# Nanobody substitutions against a CopG family regulator

The target is a CopG family transcriptional regulator from Microbacterium.

Target sequence: MAAQQARRRGPQPRGDRVGVTMRVPGDHAETYKQRADDLGIPLSSWITLALAEHEGLPVPDYVQKEIRKASAEREAREREQEINMLDLPRSA

Starting nanobody, numbered sequentially along the chain: QVQLQESGGGLVQAGGSLRLSCAASGRTSSLLAMGWFRQAPGKEREFVAAVRALSGNTYYADSVKGRFTISRDNAKNTVFLQMNSLKPEDTAVYYCAGDVEYSTNPEDIPNAYWGKGTQVTVSS

Folding the sequences together gives this model.
Amino acid sequence: MAAQQARRRGPQPRGDRVGVTMRVPGDHAETYKQRADDLGIPLSSWITLALAEHEGLPVPDYVQKEIRKASAEREAREREQEINMLDLPRSA
Amino acid sequence: QVQLQESGGGLVQAGGSLRLSCAASGRTSSLLAMGWFRQAPGKEREFVAAVRALSGNTYYADSVKGRFTISRDNAKNTVFLQMNSLKPEDTAVYYCAGDVEYSTNPEDIPNAYWGKGTQVTVSS
């Protein structure tokens, strides 16, 4: 039993992750940032999603949660903008 | 904030072909997958086919595998369903769906935008 894994740190909220440093063309970075902003998630999460899908790896749970939270926030804003209307149909 | 519009439905004889289109507009960059579901009278809506936006991977219900092909245009705002070797059992209203939340199973999209549907009728 590896008791030292439990002693100083509890489970990390986003799991065990390693840092990656990269340099990309500036105009490419603008596109990546825009894609992340469109989904409402951090740039690093968007990159993780894109590469996981490309490689057939599981998308991390924390990324999935970020996506769901962002989608719910967009839905709330759309409802506020539709004065005097019930929730619009989201499914047929 | 995503709108989906289907077209291409109609009446066709068994063994024939149809091609459905679904045009997405609005905040289309939030779509993580697009696909097709269908609902026959008195039945629950069922999954037909889907394509993931980032990977391009496609998925099909067993009942249509080998007969239907899902594809996207280069702009990735329009999804097509090529339906070949149609059977009377394929008769249904076909709905385009756009998934804005990540679904591990592409057949389960609980928070999707939906089109209004297009009727496909296959006569014997």

All structures and binding effects here are computed predictions; nothing is measured.

## 1. S30T/R52N/A112G

Q: Is the nanobody likely to gain or lose affinity with S30T/R52N/A112G?

A: Likely to lose it. R52N, in CDR2, removes the charge that pairs with target E53, while S30 (CDR1) and A112 (CDR3) only graze the target. The lost salt bridge is a plausible cause, but the variant cannot be placed reliably. The starting design remains the parent sequence.

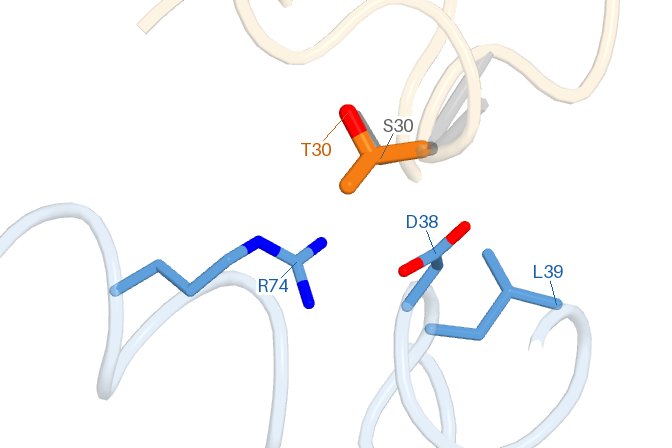
S30T beside target D38, L39 and R74, with the old side chain gray, the new orange and target residues blue. Each close-up shows one of several predicted models, with close polar atoms joined by dashes; only those that persist from model to model count as bonds in the text.

## 2. S30D/V100A

Q: What is the expected outcome of S30D/V100A?

A: Likely impaired binding. S30D puts an acid near target D38, and V100A shortens a CDR3 side chain that brushes target I67, S71 and R74. Repulsion or lost packing could be responsible, though the pose is uncertain.

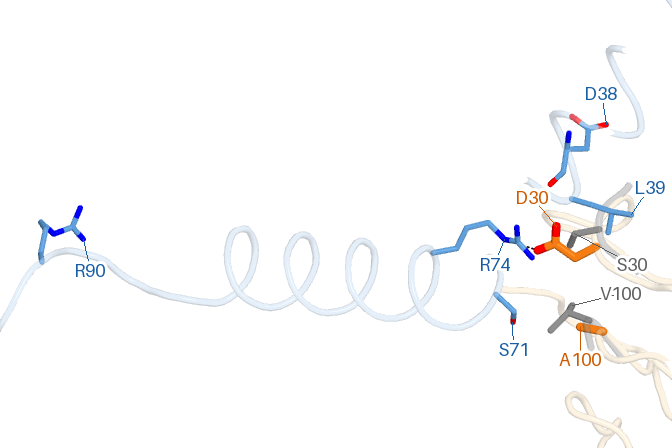
S30D/V100A with target D38, L39, S71, R74 and R90.

## 3. S55Q

Q: Does S55Q hold onto the target as well as the parent sequence?

A: No, it is predicted to hold less well. The small CDR2 serine rests against target E53. Glutamine may be too long for that spot, although no dependable pose confirms this.

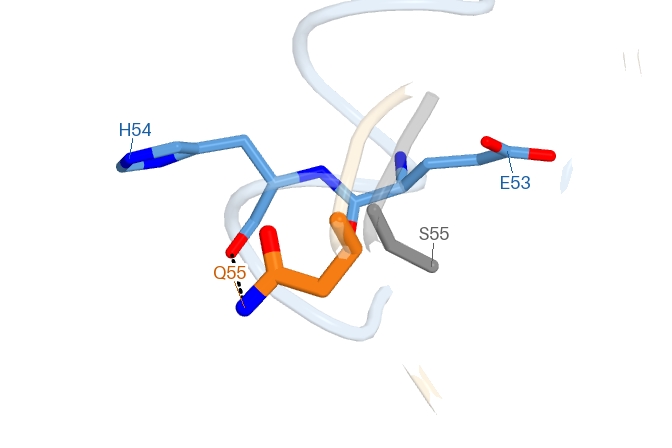
S55Q near target E53 and H54.

## 4. S29Y/R52K/Y113L

Q: How does S29Y/R52K/Y113L affect predicted binding?

A: Negatively, most likely. In CDR1, a bulky ring replaces the serine that hydrogen-bonds to target D38. Lysine keeps the charge suited to target E53 but has less reach than arginine, and CDR3's Y113 is peripheral. The new contacts are unresolved, so blame cannot be assigned.

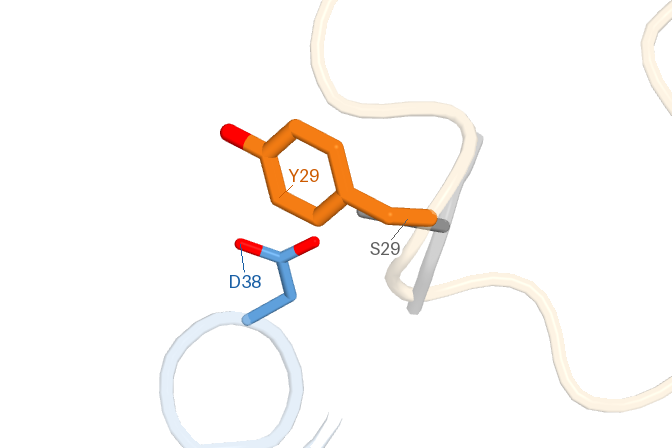
S29Y beside target D38.

## 5. S29N/L32I/Y102L

Q: Is S29N/L32I/Y102L predicted to bind worse than the parent sequence?

A: Yes, worse. Besides altering the serine at target D38, it reshapes L32 (CDR1), which lies against target L39 and I67, and Y102 (CDR3), which meets target L49, V59 and Q64. No clear pose emerges; hydrophobicity alone may not preserve the fit.

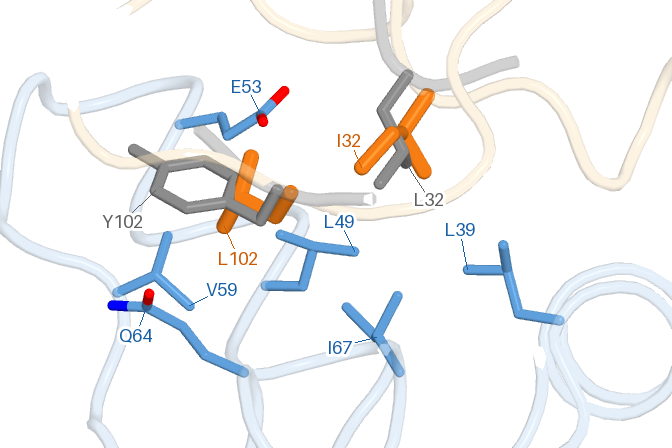
Y102L and L32I among target L39, L49, V59, Q64 and I67.

## 6. L32P/T104V/Y113N

Q: For binding, is L32P/T104V/Y113N an upgrade or a downgrade?

A: A predicted downgrade, with no trustworthy placement. Proline gives up leucine's reach toward target L39 and I67 and constrains the CDR1 backbone. That seems the likeliest cost, since the nanobody's T104 and Y113 make only glancing contact.

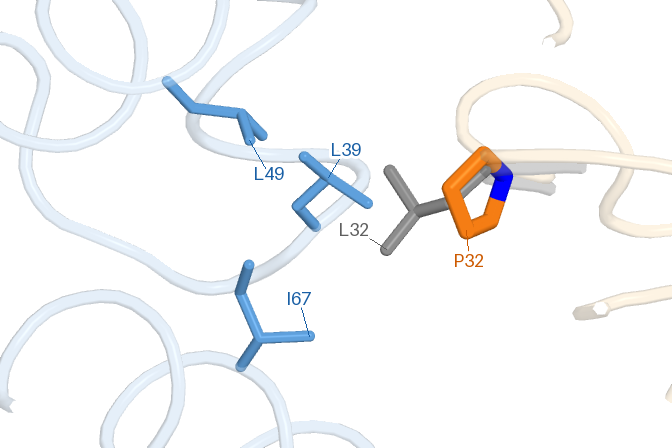
L32P, overlaid on the parent sequence's pose, with target L39, L49 and I67.

## 7. R52Q/L54I/Y102V

Q: Should R52Q/L54I/Y102V gain or lose affinity?

A: It probably loses affinity. Glutamine cannot form the salt bridge to target E53, and valine is much smaller than the CDR3 tyrosine. L54I shifts the branching of a CDR2 side chain lying against target L49, A50 and E53. Any of these could matter, and the binding geometry is unclear.

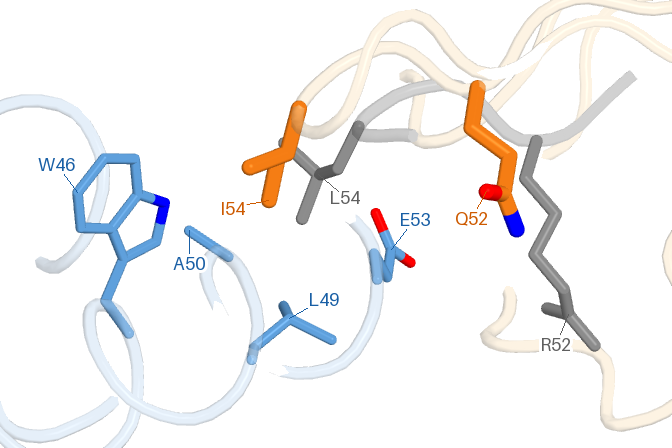
L54I and R52Q with target W46, L49, A50 and E53.

## 8. R52P/Y113F

Q: What outcome is expected for R52P/Y113F?

A: Likely weaker binding. Proline removes the charge facing target E53 and may distort CDR2, whereas Y113F only drops a hydroxyl at the interface's edge. Suspicion falls on R52P, without a reliable pose to support it.

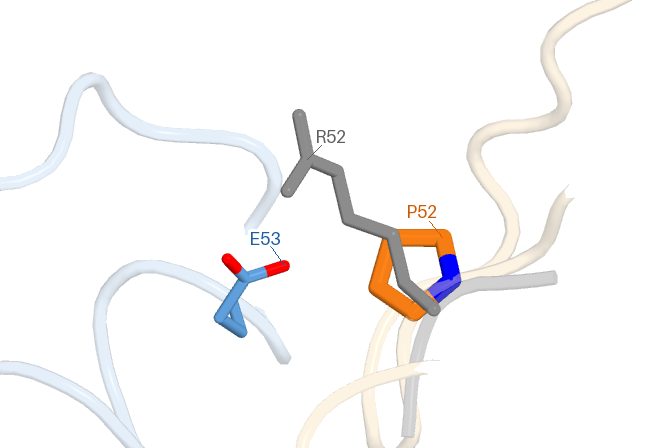
R52P opposite target E53.

## 9. S29R/L32W/L54H

Q: Does S29R/L32W/L54H keep its grip on the target?

A: No, the modelled grip weakens. Arginine could in principle pair with target D38, but tryptophan may crowd target L39 and I67, and histidine brings polarity to target L49 and A50. Where the variant sits is uncertain.

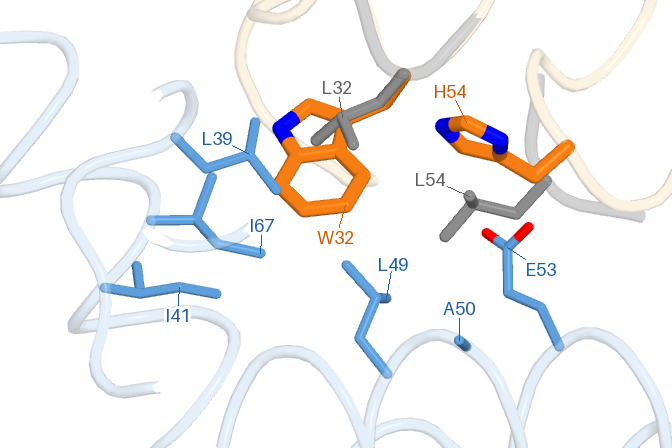
L54H and L32W, overlaid on the parent sequence's pose, near target L39, L49, A50, E53 and I67.

## 10. L32Q

Q: How would you describe the impact of L32Q on binding?

A: Negative, most likely. This lone substitution puts a polar amide against hydrophobic target L39 and I67. Although no firm pose results, the losses with every replacement here suggest that leucine's shape and nonpolar surface both suit this patch.

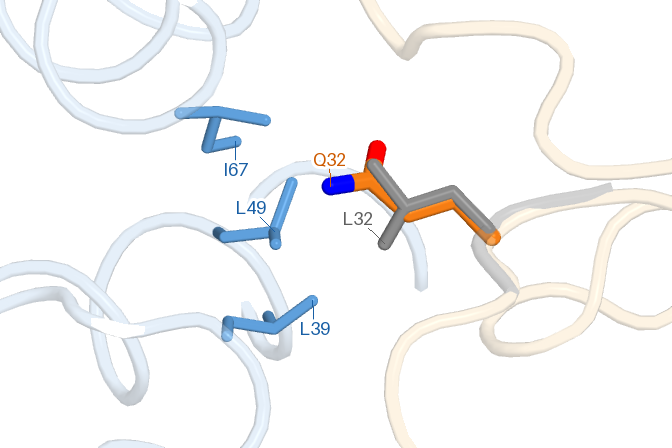
L32Q, overlaid on the parent sequence's pose, with target L39, L49 and I67.

## 11. S30N

Q: Is S30N worse at binding than the parent sequence?

A: No, they are predicted to be comparable. The serine only skims target D38, L39 and R74, so there may be little to lose. Asparagine's contacts remain undetermined, and it is not carried forward.

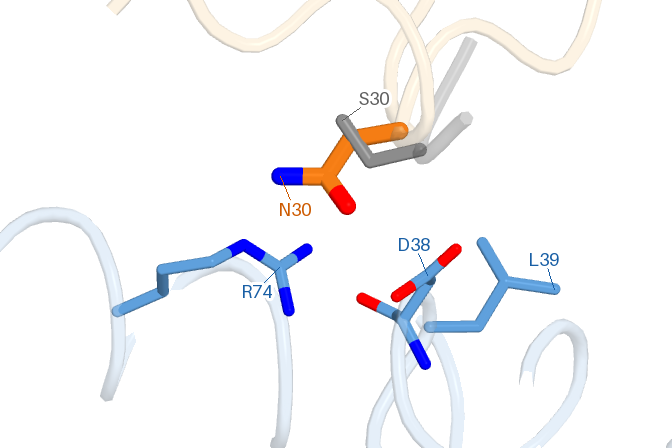
S30N beside target D38, L39 and R74.

## 12. Y102R/Y113F

Q: Is Y102R/Y113F an upgrade or a downgrade?

A: A downgrade in predicted binding. Arginine swaps the ring against target L49 and V59 for a flexible, charged chain, plausibly a poor match for nonpolar neighbors. The pose is doubtful, however, and Y113F is never tested alone.

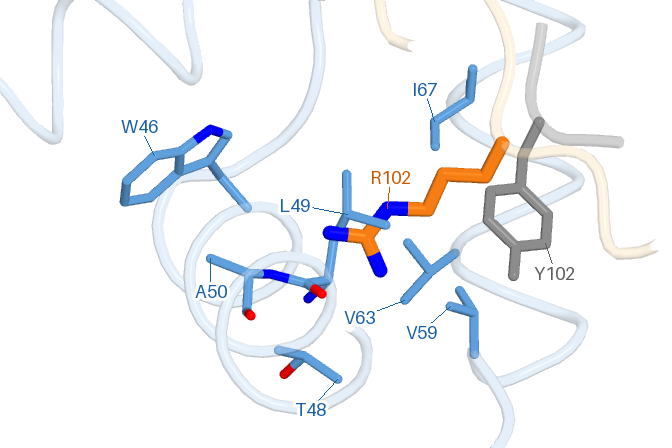
Y102R, overlaid on the parent sequence's pose, among target W46, L49, V59, V63 and I67.

## 13. L32G/Y102M/Y113L

Q: Is L32G/Y102M/Y113L likely to gain or lose affinity?

A: Likely to lose it. Glycine leaves no side chain against target L39 and I67, methionine replaces the ring at target L49 and V59, and Y113L alters the periphery. Lost packing is a reasonable guess, as the complex does not settle into a credible arrangement.

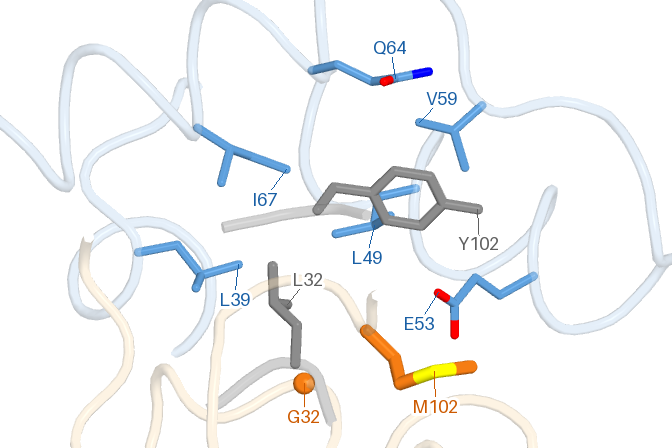
Y102M and L32G with target L39, L49, V59, Q64 and I67.

## 14. T104N

Q: What is the expected outcome of T104N?

A: Likely improved binding. Threonine only brushes target Q64, whereas asparagine nestles against target P58 and V59 and hydrogen-bonds to the V59 backbone. Its amide appears to anchor CDR3 on this target loop.

Elsewhere, the nanobody's S55 gains a hydrogen bond to target E53, its S29 loses the one to target D38, and its E101 leaves target S71. This variant becomes the parent sequence.

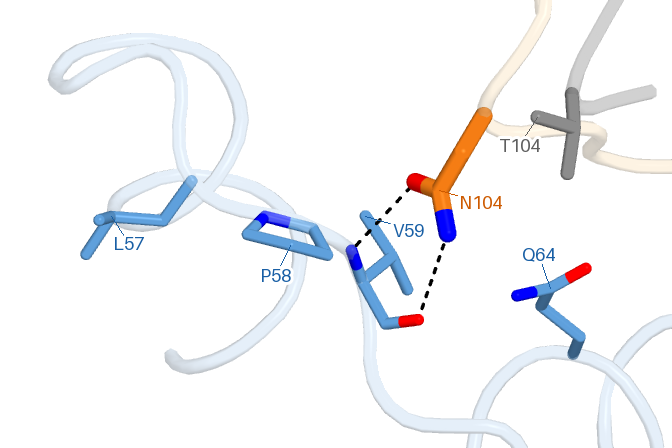
T104N beside target L57, P58, V59 and Q64.

## 15. R27Y

Q: Does R27Y hold onto the target as well as before?

A: Yes, about as well in the prediction. Both CDR1 side chains lie against target R74, and the hydrogen bond to the target D38 backbone persists. Tyrosine removes a positive charge close to R74, yet that brings no evident benefit, so arginine stays.

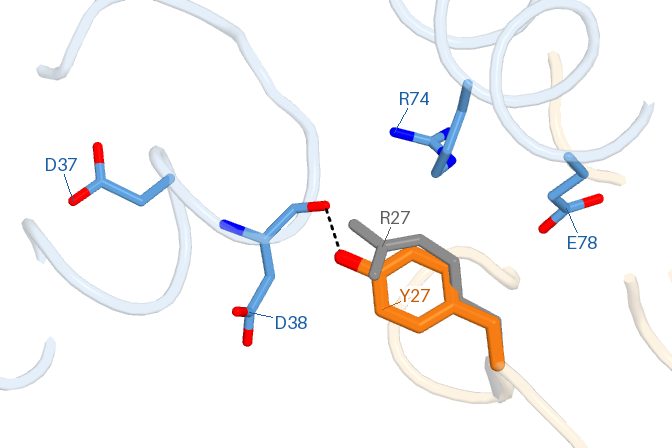
R27Y with target D37, D38, R74 and E78.

## 16. S30T/Y102H/S103Y

Q: How does S30T/Y102H/S103Y affect predicted binding?

A: Positively, most likely. Histidine keeps a ring against target L49 and V59 while adding hydrogen bonds to target E53 and Q64, with its backbone also bonding to Q64. Where the serines made slight contact, T30 now leans on target R74 and Y103 on target R68.

The nanobody's N57 also bonds to the target E53 backbone, while its R27 releases the target D38 backbone. Histidine's blend of flat shape and polarity is an appealing explanation, but no substitution is isolated. All three join the parent sequence.

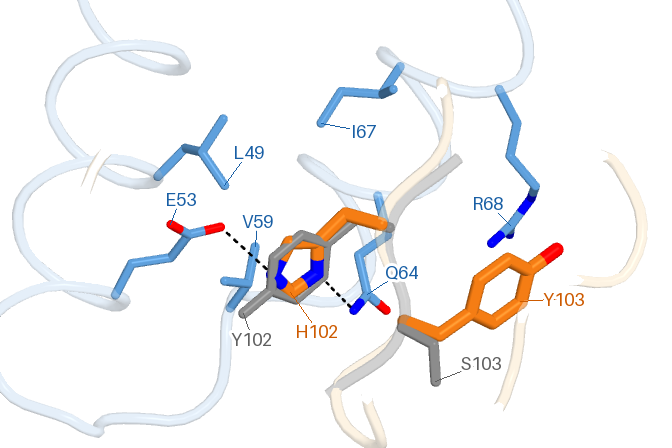
Y102H and S103Y among target L49, E53, V59, Q64, I67 and R68.

## 17. P106V/N111Y

Q: Is P106V/N111Y worse at binding than the parent sequence?

A: No, it is predicted to be better. Neither CDR3 position touches the target consistently before or after, so direct contacts do not explain the gain; the loop's shape may change.

The nanobody's R52 regains a salt bridge with target E53, and its H102 now also presses against E53. Its R27 loses a salt bridge to target E78, and its N57 loses the bond to the E53 backbone. Both substitutions are kept.

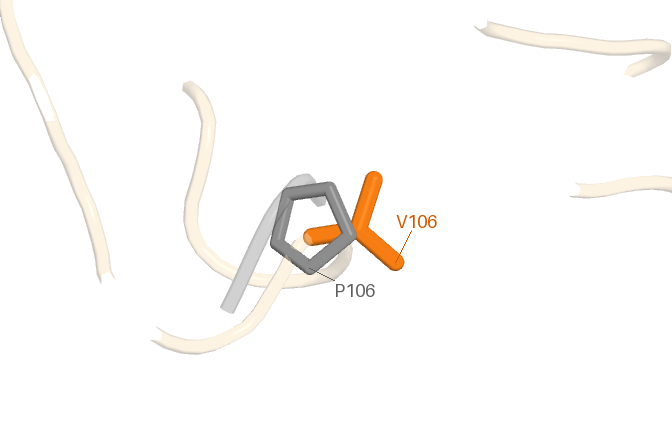
P106V, with no target residue close enough to be drawn.

## What the target wants from a binder

The best design comes from round 17 and carries S30T/Y102H/S103Y/T104N/P106V/N111Y. It is predicted to bind far better than the start, with moderate confidence in its interface.

Final sequence: QVQLQESGGGLVQAGGSLRLSCAASGRTSTLLAMGWFRQAPGKEREFVAAVRALSGNTYYADSVKGRFTISRDNAKNTVFLQMNSLKPEDTAVYYCAGDVEHYNNVEDIPYAYWGKGTQVTVSS

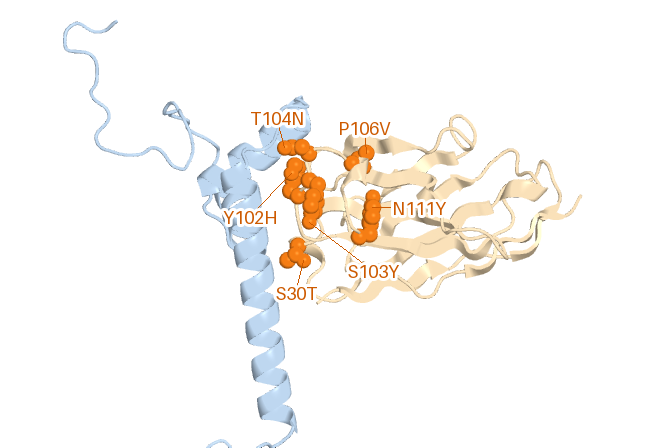
The final complex, with the target pale blue, the nanobody pale orange and side chains that differ from the start as orange spheres.

The predictions favor nonpolar packing bordered by well-placed polar groups. In CDR1, that means leucine at 32 against target L39 and I67, a small hydrogen-bonding residue at 29 for target D38, and threonine at 30 against target R74. Position 27 accepts arginine or tyrosine.

In CDR2, they favor arginine at 52 and a small serine at 55, both engaging target E53, with leucine at 54 over target L49 and A50. In CDR3, they favor a polar ring at 102 that covers target L49 and V59 while bonding to target E53 and Q64, and asparagine at 104 for the target V59 backbone.

The clearest things to avoid are glutamine at nanobody positions 32 and 55, each predicted to weaken binding on its own. Replacing the nanobody's S29, R52 or L54, or removing the ring at 102, also looks unfavorable, though that evidence comes only from combined substitutions.